Mutating a minibinder against a Rhodoblastus helix-turn-helix protein

The target was an HTH cro/C1-type domain-containing protein from Rhodoblastus, possibly a single domain of it. Its site was a largely hydrophobic patch, formed by helices and adjoining loops and edged with polar residues.

Target sequence: MHALNSIDVQVGTCLRKMRFQRGWFVHTLAKAIGVTSARLLEFESGETRIEPRIMSEMCRALGVPPSAFFAWIPNGSMNATPARHKLDAA

Starting minibinder, 92 residues: PEEEKILSFIKKGDRKYLKKALGLLKKFQKQFSKKVKKEPNKKIAKKKRASAFIIEAGLEWLEYYMDDEEDDEEMEKLIKVLLQELAEIAFQ

Predicted structure:
């Protein structure tokens, strides 16, 4: 049984926003933090909770502190468009 | 005095004290949320609600992993850093 947690969705939206702001493809960040592109997409959708070891790699790769992943997103539904960012170019 | 106690536990840094700090911050966050509901200024209430969400979300994430039995130094460093950040937000 799998249900989306609103906090995991918000964390994933923060991740996607920070990746998008840097102009990175999914595969670029996935490779930098040692996960598959599919798993990175699961993190960004909030489908899978980001574990501390992976969050630490993300902080290093993105150059952000951990609190950046918990920023409040005013609309609360930044996850509404799963296809708003292009897939891996490779 | 409660702020100093929480920060002292975070500074000690081992998992036992980080758990104590997490528990105290959870209690503080509940009181903070009550004050936000009573705030009459809409702009101030919106900013306080954003801070309350960061603290609540961060503490829930930490609580999920706090009982993990791994003794990875990188995991404990991340937990400590995040707790420090949440405490600073809570006490500003």
């Amino acid at each position: 049984m799998h249900a989306l947690n609103s906090i995991d969705v918000q964390v994933g939206t923060c991740l996607r926003k920070m990746r998008f702001q840097r102009g990175w493809f999914v595969h670029t960040l996935a490779k930098a933090i040692g996960v598959t592109s599919a798993r990175l997409l699961e993190f960004e959708s909030g489908e899978t909770r980001i574990e501390p070891r992976i969050m630490s790699e993300m902080c290093r790769a993105l150059g952000v502190p951990p609190s950046a992943f918990f920023a409040w997103i005013p609309n609360g539904s930044m996850n509404a468009t799963p296809a708003r960012h292009k897939l891996d170019a490779a | 005095p409660e702020e100093e106690k929480i920060l002292s536990f975070i500074k000690k840094g081992d998992r036992k004290y980080l758990k104590k700090a997490l528990g105290l911050l959870k209690k503080f966050q509940k009181q903070f949320s009550k004050k936000v509901k009573k705030e009459p200024n809409k702009k101030i209430a919106k900013k306080k609600r954003a801070s309350a969400f960061i603290i609540e979300a961060g503490l829930e994430w930490l609580e999920y992993y706090m009982d993990d039995e791994e003794d990875d130094e990188e995991m404990e460093k991340l937990i400590k850093v995040l707790l420090q950040e949440l405490a600073e937000i809570a006490f500003q």

The binder's third helix lay across target Ile7, Phe70 and Trp72 and reached the loop around Ile50, while its fourth covered target Pro52, Ser56, Pro66 and Ser67. All structures and outcomes here were computed, and none was measured.

Round 1. Leu82Val with Glu85Phe came out far behind the starting design, the first reference, in the prediction. In the fourth helix, Leu82 had rested on target Pro66, Ser67 and Phe70, and Glu85 had hydrogen-bonded to that serine's side chain and backbone. The variant could not be placed reliably, but valine has less reach and phenylalanine cannot make those bonds.

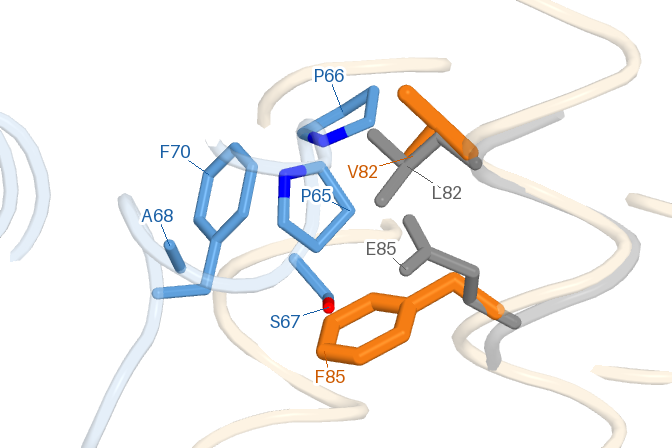
Leu82Val and Glu85Phe overlaid on the reference pose near target Pro66, Ser67 and Phe70, with old side chains gray, new ones orange and target residues blue. Throughout, dashed lines are the polar contacts of just the one model drawn; the text goes by what most predictions agree on, which may be fewer bonds.

Round 2. Ala52Leu with Met75Arg ranked better and became the reference. Binder position 52, in the third helix, made no lasting target contact either way. Arg75, in the fourth, lay against target Pro52 as methionine had, and binder Trp61 picked up target Ile7. These small differences did not clearly explain the gain.

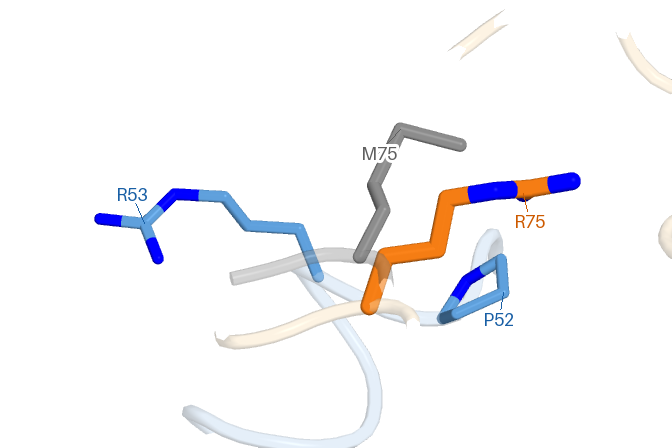
Met75Arg beside target Pro52 and Arg53.

Round 3. Trp61His with Glu74Asp was strongly disfavored by the calculation. From the third helix, Trp61 had spanned target Ile7, Glu51, Pro52, Met55 and Phe70 and hydrogen-bonded to the Ile50 backbone. Glu74, on the binder's fourth helix, had bonded to target Ser56. No dependable complex emerged, perhaps because both replacements were too small to reach these partners.

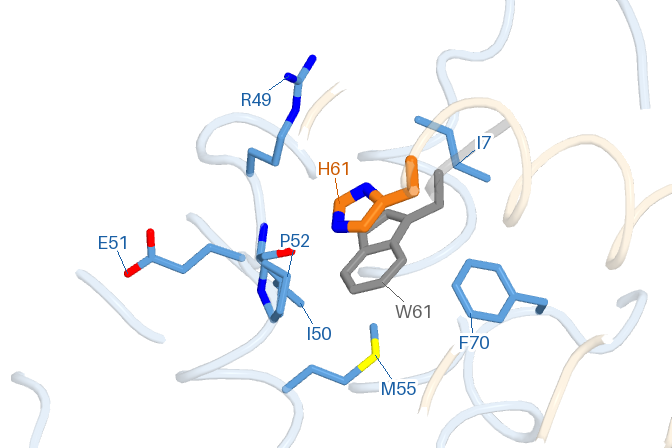
Trp61His overlaid on the reference pose among target Ile7, Ile50, Pro52, Met55 and Phe70.

Round 4. Ile54Val with Glu60Arg gave a predicted gain, and both third-helix mutations were carried forward. Valine kept target Phe70 but let go of Ala71. Where glutamate had only grazed target Ile7, arginine hydrogen-bonded to target Ser6. Binder Asp72 also formed a salt bridge with target Arg53, while Trp61 lost its Ile7 contact. The new polar interactions may have outweighed the lost packing.

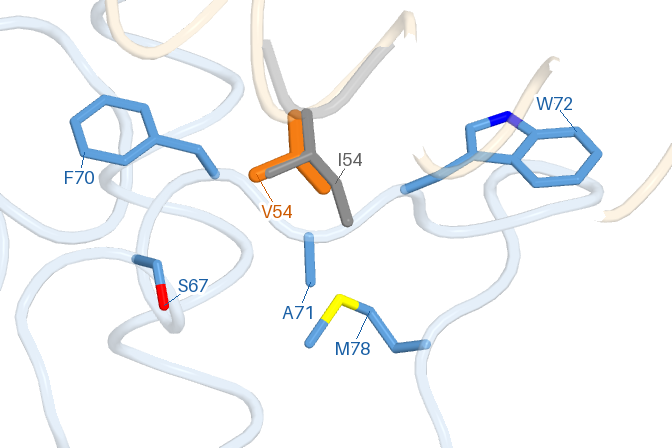
Ile54Val beside target Phe70, Ala71 and Trp72.

Round 5. Val81Asp with Leu82Met ranked far worse. Val81, in the fourth helix, had sat against target Pro66, whereas aspartate found no stable partner. Methionine kept target Pro66 and Phe70 but lost Ser67, and binder Leu78 slipped off target Ser56. A charge beside the nonpolar proline ring was plausibly costly, though its effect could not be separated from the methionine's.

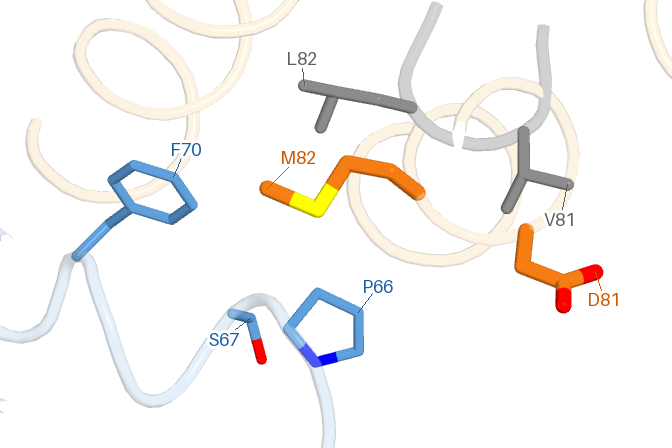
Val81Asp and Leu82Met near target Pro66, Ser67 and Phe70.

Round 6. Ala50His with Leu82Tyr was much less likely to bind, by the model. Ala50, in the third helix, had only brushed target Trp72, while Leu82 had fitted against target Pro66, Ser67 and Phe70. Tyrosine's bulk and hydroxyl may have suited that spot poorly, but there was no trustworthy pose to check.

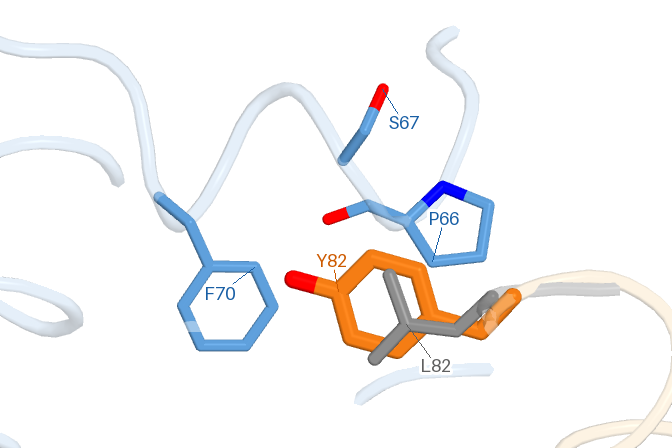
Leu82Tyr overlaid on the reference pose near target Pro66, Ser67 and Phe70.

Round 7. Phe53Gly with Leu82Phe produced a large predicted loss. Phe53, in the third helix, had covered target Gln10, Ala71 and Trp72, and glycine held none of them. Phe82 retained all of leucine's partners. The missing ring at 53 was the more obvious suspect, especially as glycine also tends to destabilize helices.

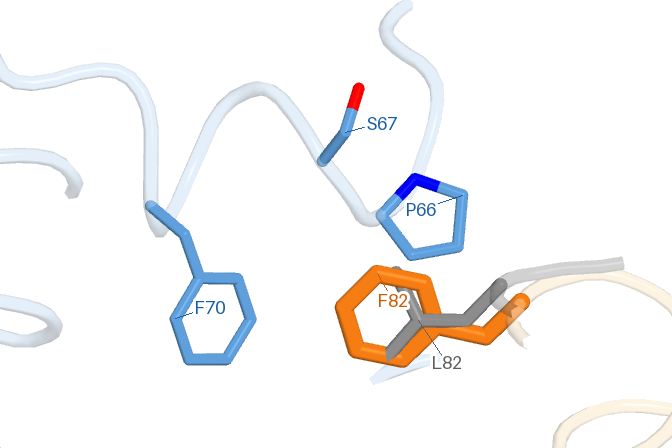
Leu82Phe beside target Pro66, Ser67 and Phe70.

Round 8. Phe53Leu with Glu85Asp fell far behind in the prediction. Leucine reached target Trp72 but neither Gln10 nor Ala71. Aspartate still bonded to the side chain of target Ser67, but lost the backbone bond and the packing against Pro65. Both mutations preserved the general chemistry, which suggested that shape and reach mattered.

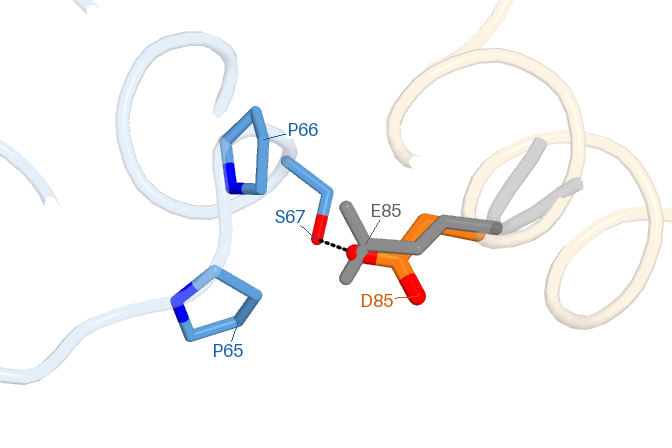
Glu85Asp beside target Pro65, Pro66 and Ser67.

Round 9. Ala50Glu with Ala57Met came out ahead in the prediction, giving a new reference. Glu50 settled against target Trp72, which alanine had hardly reached. Met57, also in the third helix, kept target Phe70 and extended to Ile7, which binder Arg60 and Trp61 now touched too. The longer side chains probably filled space that the alanines had left open.

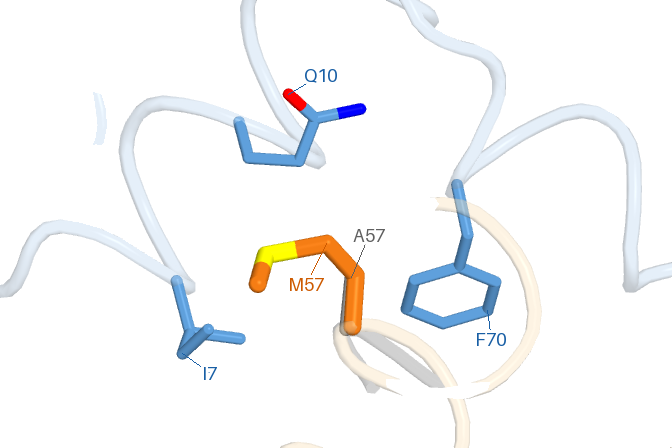
Ala57Met among target Ile7, Gln10 and Phe70.

Round 10. Val81Ile with Glu85Asp ranked worse. Isoleucine met target Pro66 just as valine had. Aspartate still touched target Ser67 but lost both hydrogen bonds to it, along with the Pro65 contact, making the shortened acid the likelier cause.

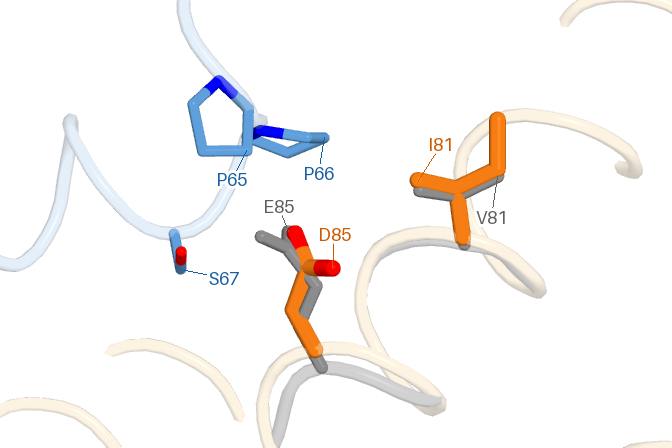
Val81Ile and Glu85Asp near target Pro65, Pro66 and Ser67.

Round 11. Val54Thr with Trp61His was heavily disfavored by the calculation. Threonine stayed on target Phe70 and added a hydrogen bond to its backbone. Histidine kept target Ile7 and Phe70 but gave up Glu51, Pro52, Met55 and the bond to Ile50. The smaller ring apparently could not bridge the site as the indole had.

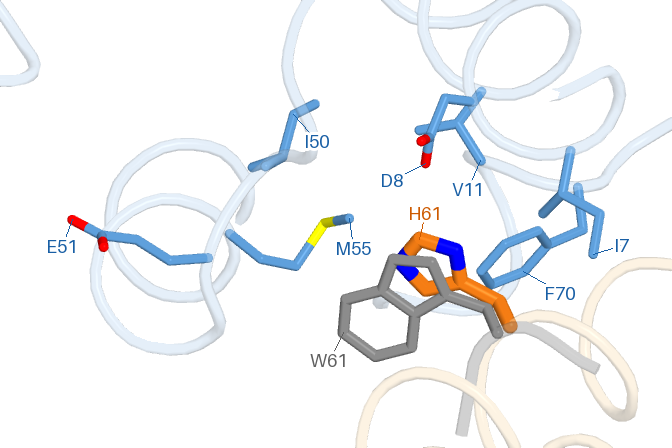
Trp61His among target Ile7, Ile50, Glu51, Met55 and Phe70.

Round 12. Glu74Asp with Glu85Asp brought a predicted loss. Asp74 no longer reached target Ser56, and binder Leu78 lost that serine too. Asp85 kept both bonds to target Ser67 this time, though not the packing on Pro65. Glutamate's extra methylene seemed useful for packing as well as reach.

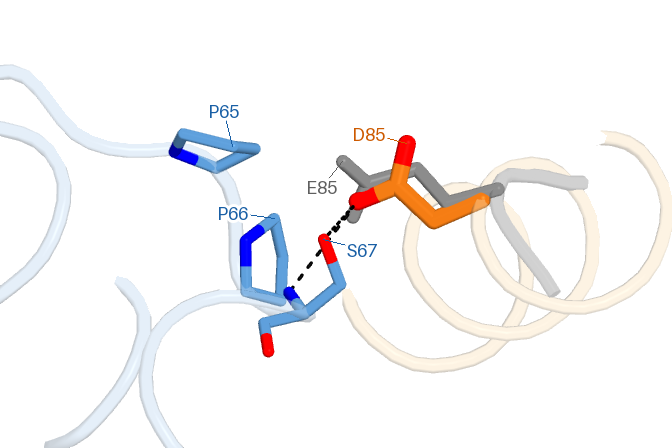
Glu85Asp near target Pro65, Pro66 and Ser67.

Round 13. Arg60Leu with Tyr65Leu left the design far less likely to bind, by the model. Binder Arg60 had leaned on target Ile7, and Tyr65, further along the third helix, on target Glu51 and Pro52. Aromatic rings pack well against proline, so losing the tyrosine may have hurt, but the variant's placement was too uncertain to tell.

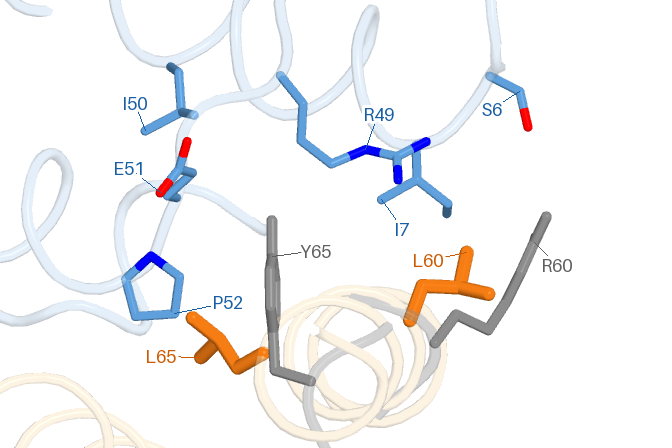
Arg60Leu and Tyr65Leu overlaid on the reference pose near target Ile7, Glu51 and Pro52.

Round 14. Val54Thr with Val81Ala ranked about level with the reference, which was retained. Threonine again bonded to the backbone of target Phe70, alanine kept only a glancing contact with target Pro66, and binder Glu74 gained a salt bridge to the target's Arg60. These effects may have cancelled. Threonine's being tolerated here pointed to histidine as the main liability in round 11.

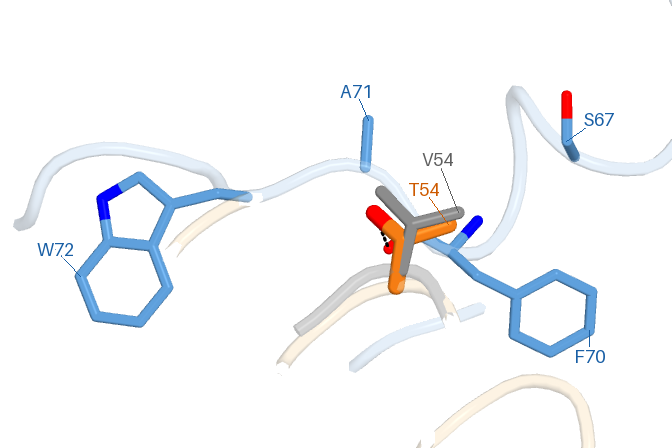
Val54Thr beside target Phe70, Ala71 and Trp72.

Round 15. Trp61His with Glu85Asp ranked far worse. Histidine touched target Ile7, Arg49 and Phe70, but again lost Glu51, Pro52, Met55 and the Ile50 bond. Aspartate held its bonds to target Ser67 but lost Pro65. Binder Glu74 and Leu78 both left target Ser56, and new contacts with target Asn5 and Arg53 evidently did not compensate.

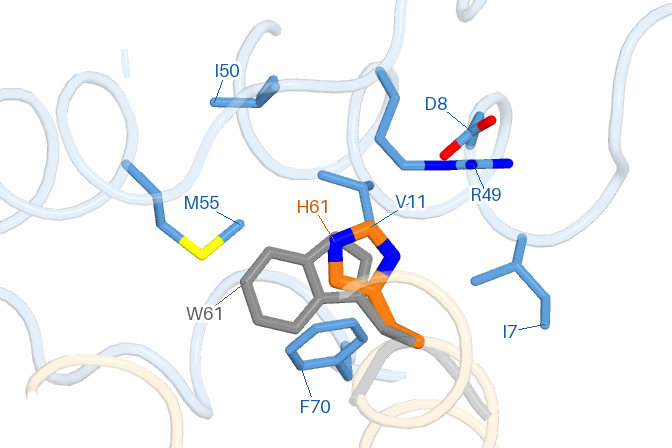
Trp61His among target Ile7, Arg49, Ile50, Met55 and Phe70.

Round 16. Gly58Trp with Leu82Ser led to a large predicted loss. Gly58, in the third helix, had just skimmed target Phe70, which Leu82 had covered along with Pro66 and Ser67. No convincing arrangement was found for the variant. Tryptophan may have crowded the interface, while serine removed a hydrophobic support.

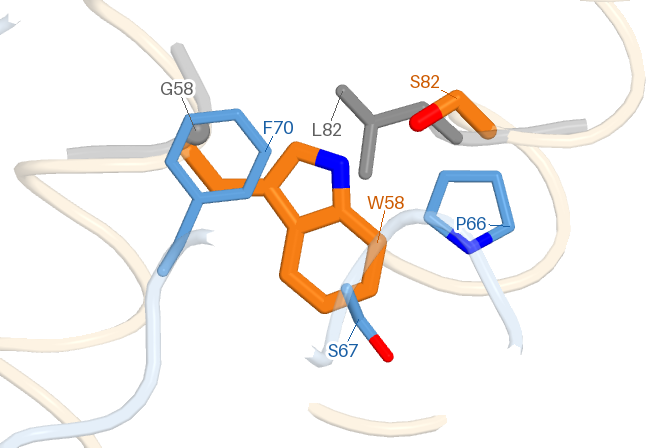
Gly58Trp and Leu82Ser overlaid on the reference pose near target Pro66, Ser67 and Phe70.

Round 17. Gly58Ile with Glu74Asn finished far behind in the prediction. The binding geometry was again unresolved. Isoleucine added bulk where glycine had lain near target Phe70, and asparagine shortened the side chain that had bonded to target Ser56. Position 58 may have had little spare room, although it was never mutated alone.

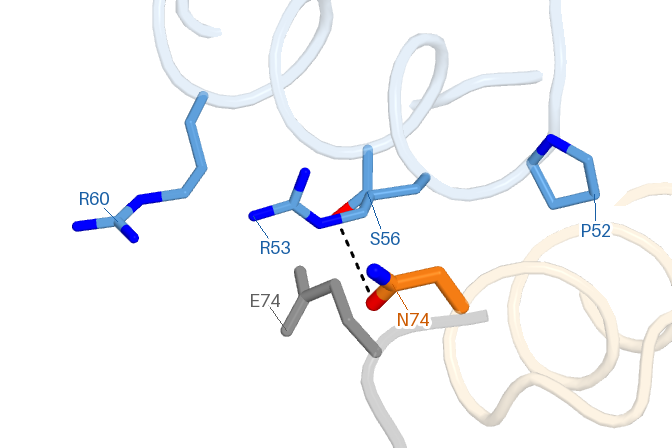
Glu74Asn near target Pro52, Arg53, Ser56 and Arg60.

Round 18. Glu50Trp with Met57Leu was strongly disfavored by the calculation. Trp50 kept target Trp72 and added Ala71, which binder Phe53 lost. Leu57 stayed on target Phe70 but exchanged Ile7 for Gln10. The tryptophan may have disturbed Phe53, and branched leucine seemed less able than methionine to span the hydrophobic patch.

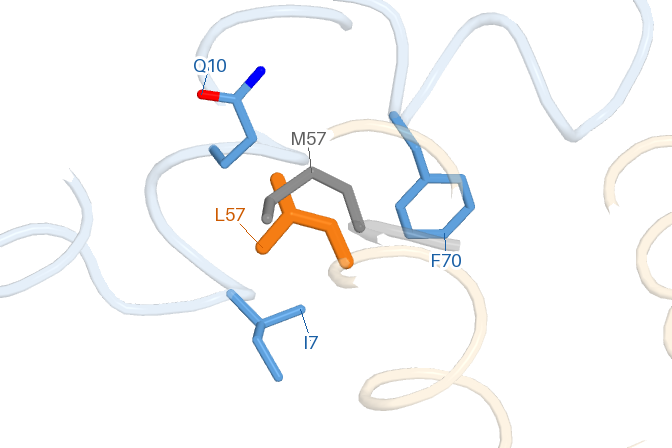
Met57Leu among target Ile7, Gln10 and Phe70.

The best design was the one from round 9, which ranked far better than the start. It carried Ala50Glu, Ala52Leu, Ile54Val, Ala57Met, Glu60Arg and Met75Arg.

Final sequence: PEEEKILSFIKKGDRKYLKKALGLLKKFQKQFSKKVKKEPNKKIAKKKRESLFVIEMGLRWLEYYMDDEEDDEEREKLIKVLLQELAEIAFQ

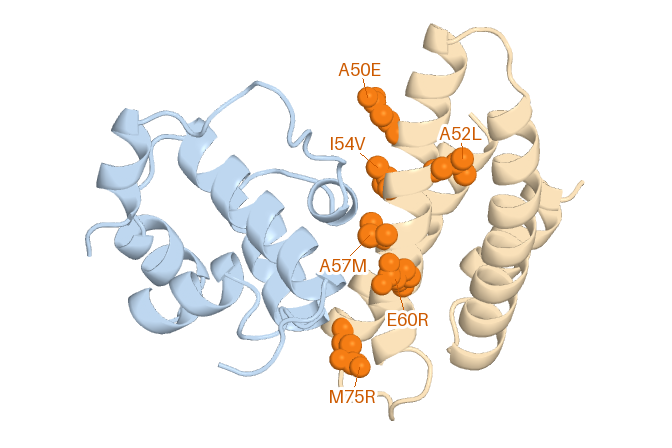
The final complex, with the target pale blue, the binder pale orange and side chains that differ from the start as orange spheres.

The predictions favored a binder that covered the target's hydrophobic patch with closely fitted side chains. At its center, binder Trp61 offered a broad ring reaching from target Ile7 to Pro52, plus a hydrogen bond to the Ile50 backbone. Binder Leu78 and Leu82 together covered target Met55, Pro66 and Phe70, and flexible Met57 linked target Ile7 and Phe70. The binder's aromatic Phe53 and Tyr65 lay against target Trp72 and Pro52, respectively. Around the rim, the preferred side chains were long and polar: binder Glu74 and Glu85 bonded to target Ser56 and Ser67, while Glu50, Arg60 and Arg75 added packing.

Because mutations came in pairs, individual contributions remained inferences. Binder positions 54 and 81 tolerated threonine and alanine together. The predictions argued against shrinking Trp61 or Phe53, shortening the glutamates at 74 and 85, adding bulk at Gly58, putting an acid at 81, or replacing Leu82, for which every substitute tried appeared in a design that ranked far worse.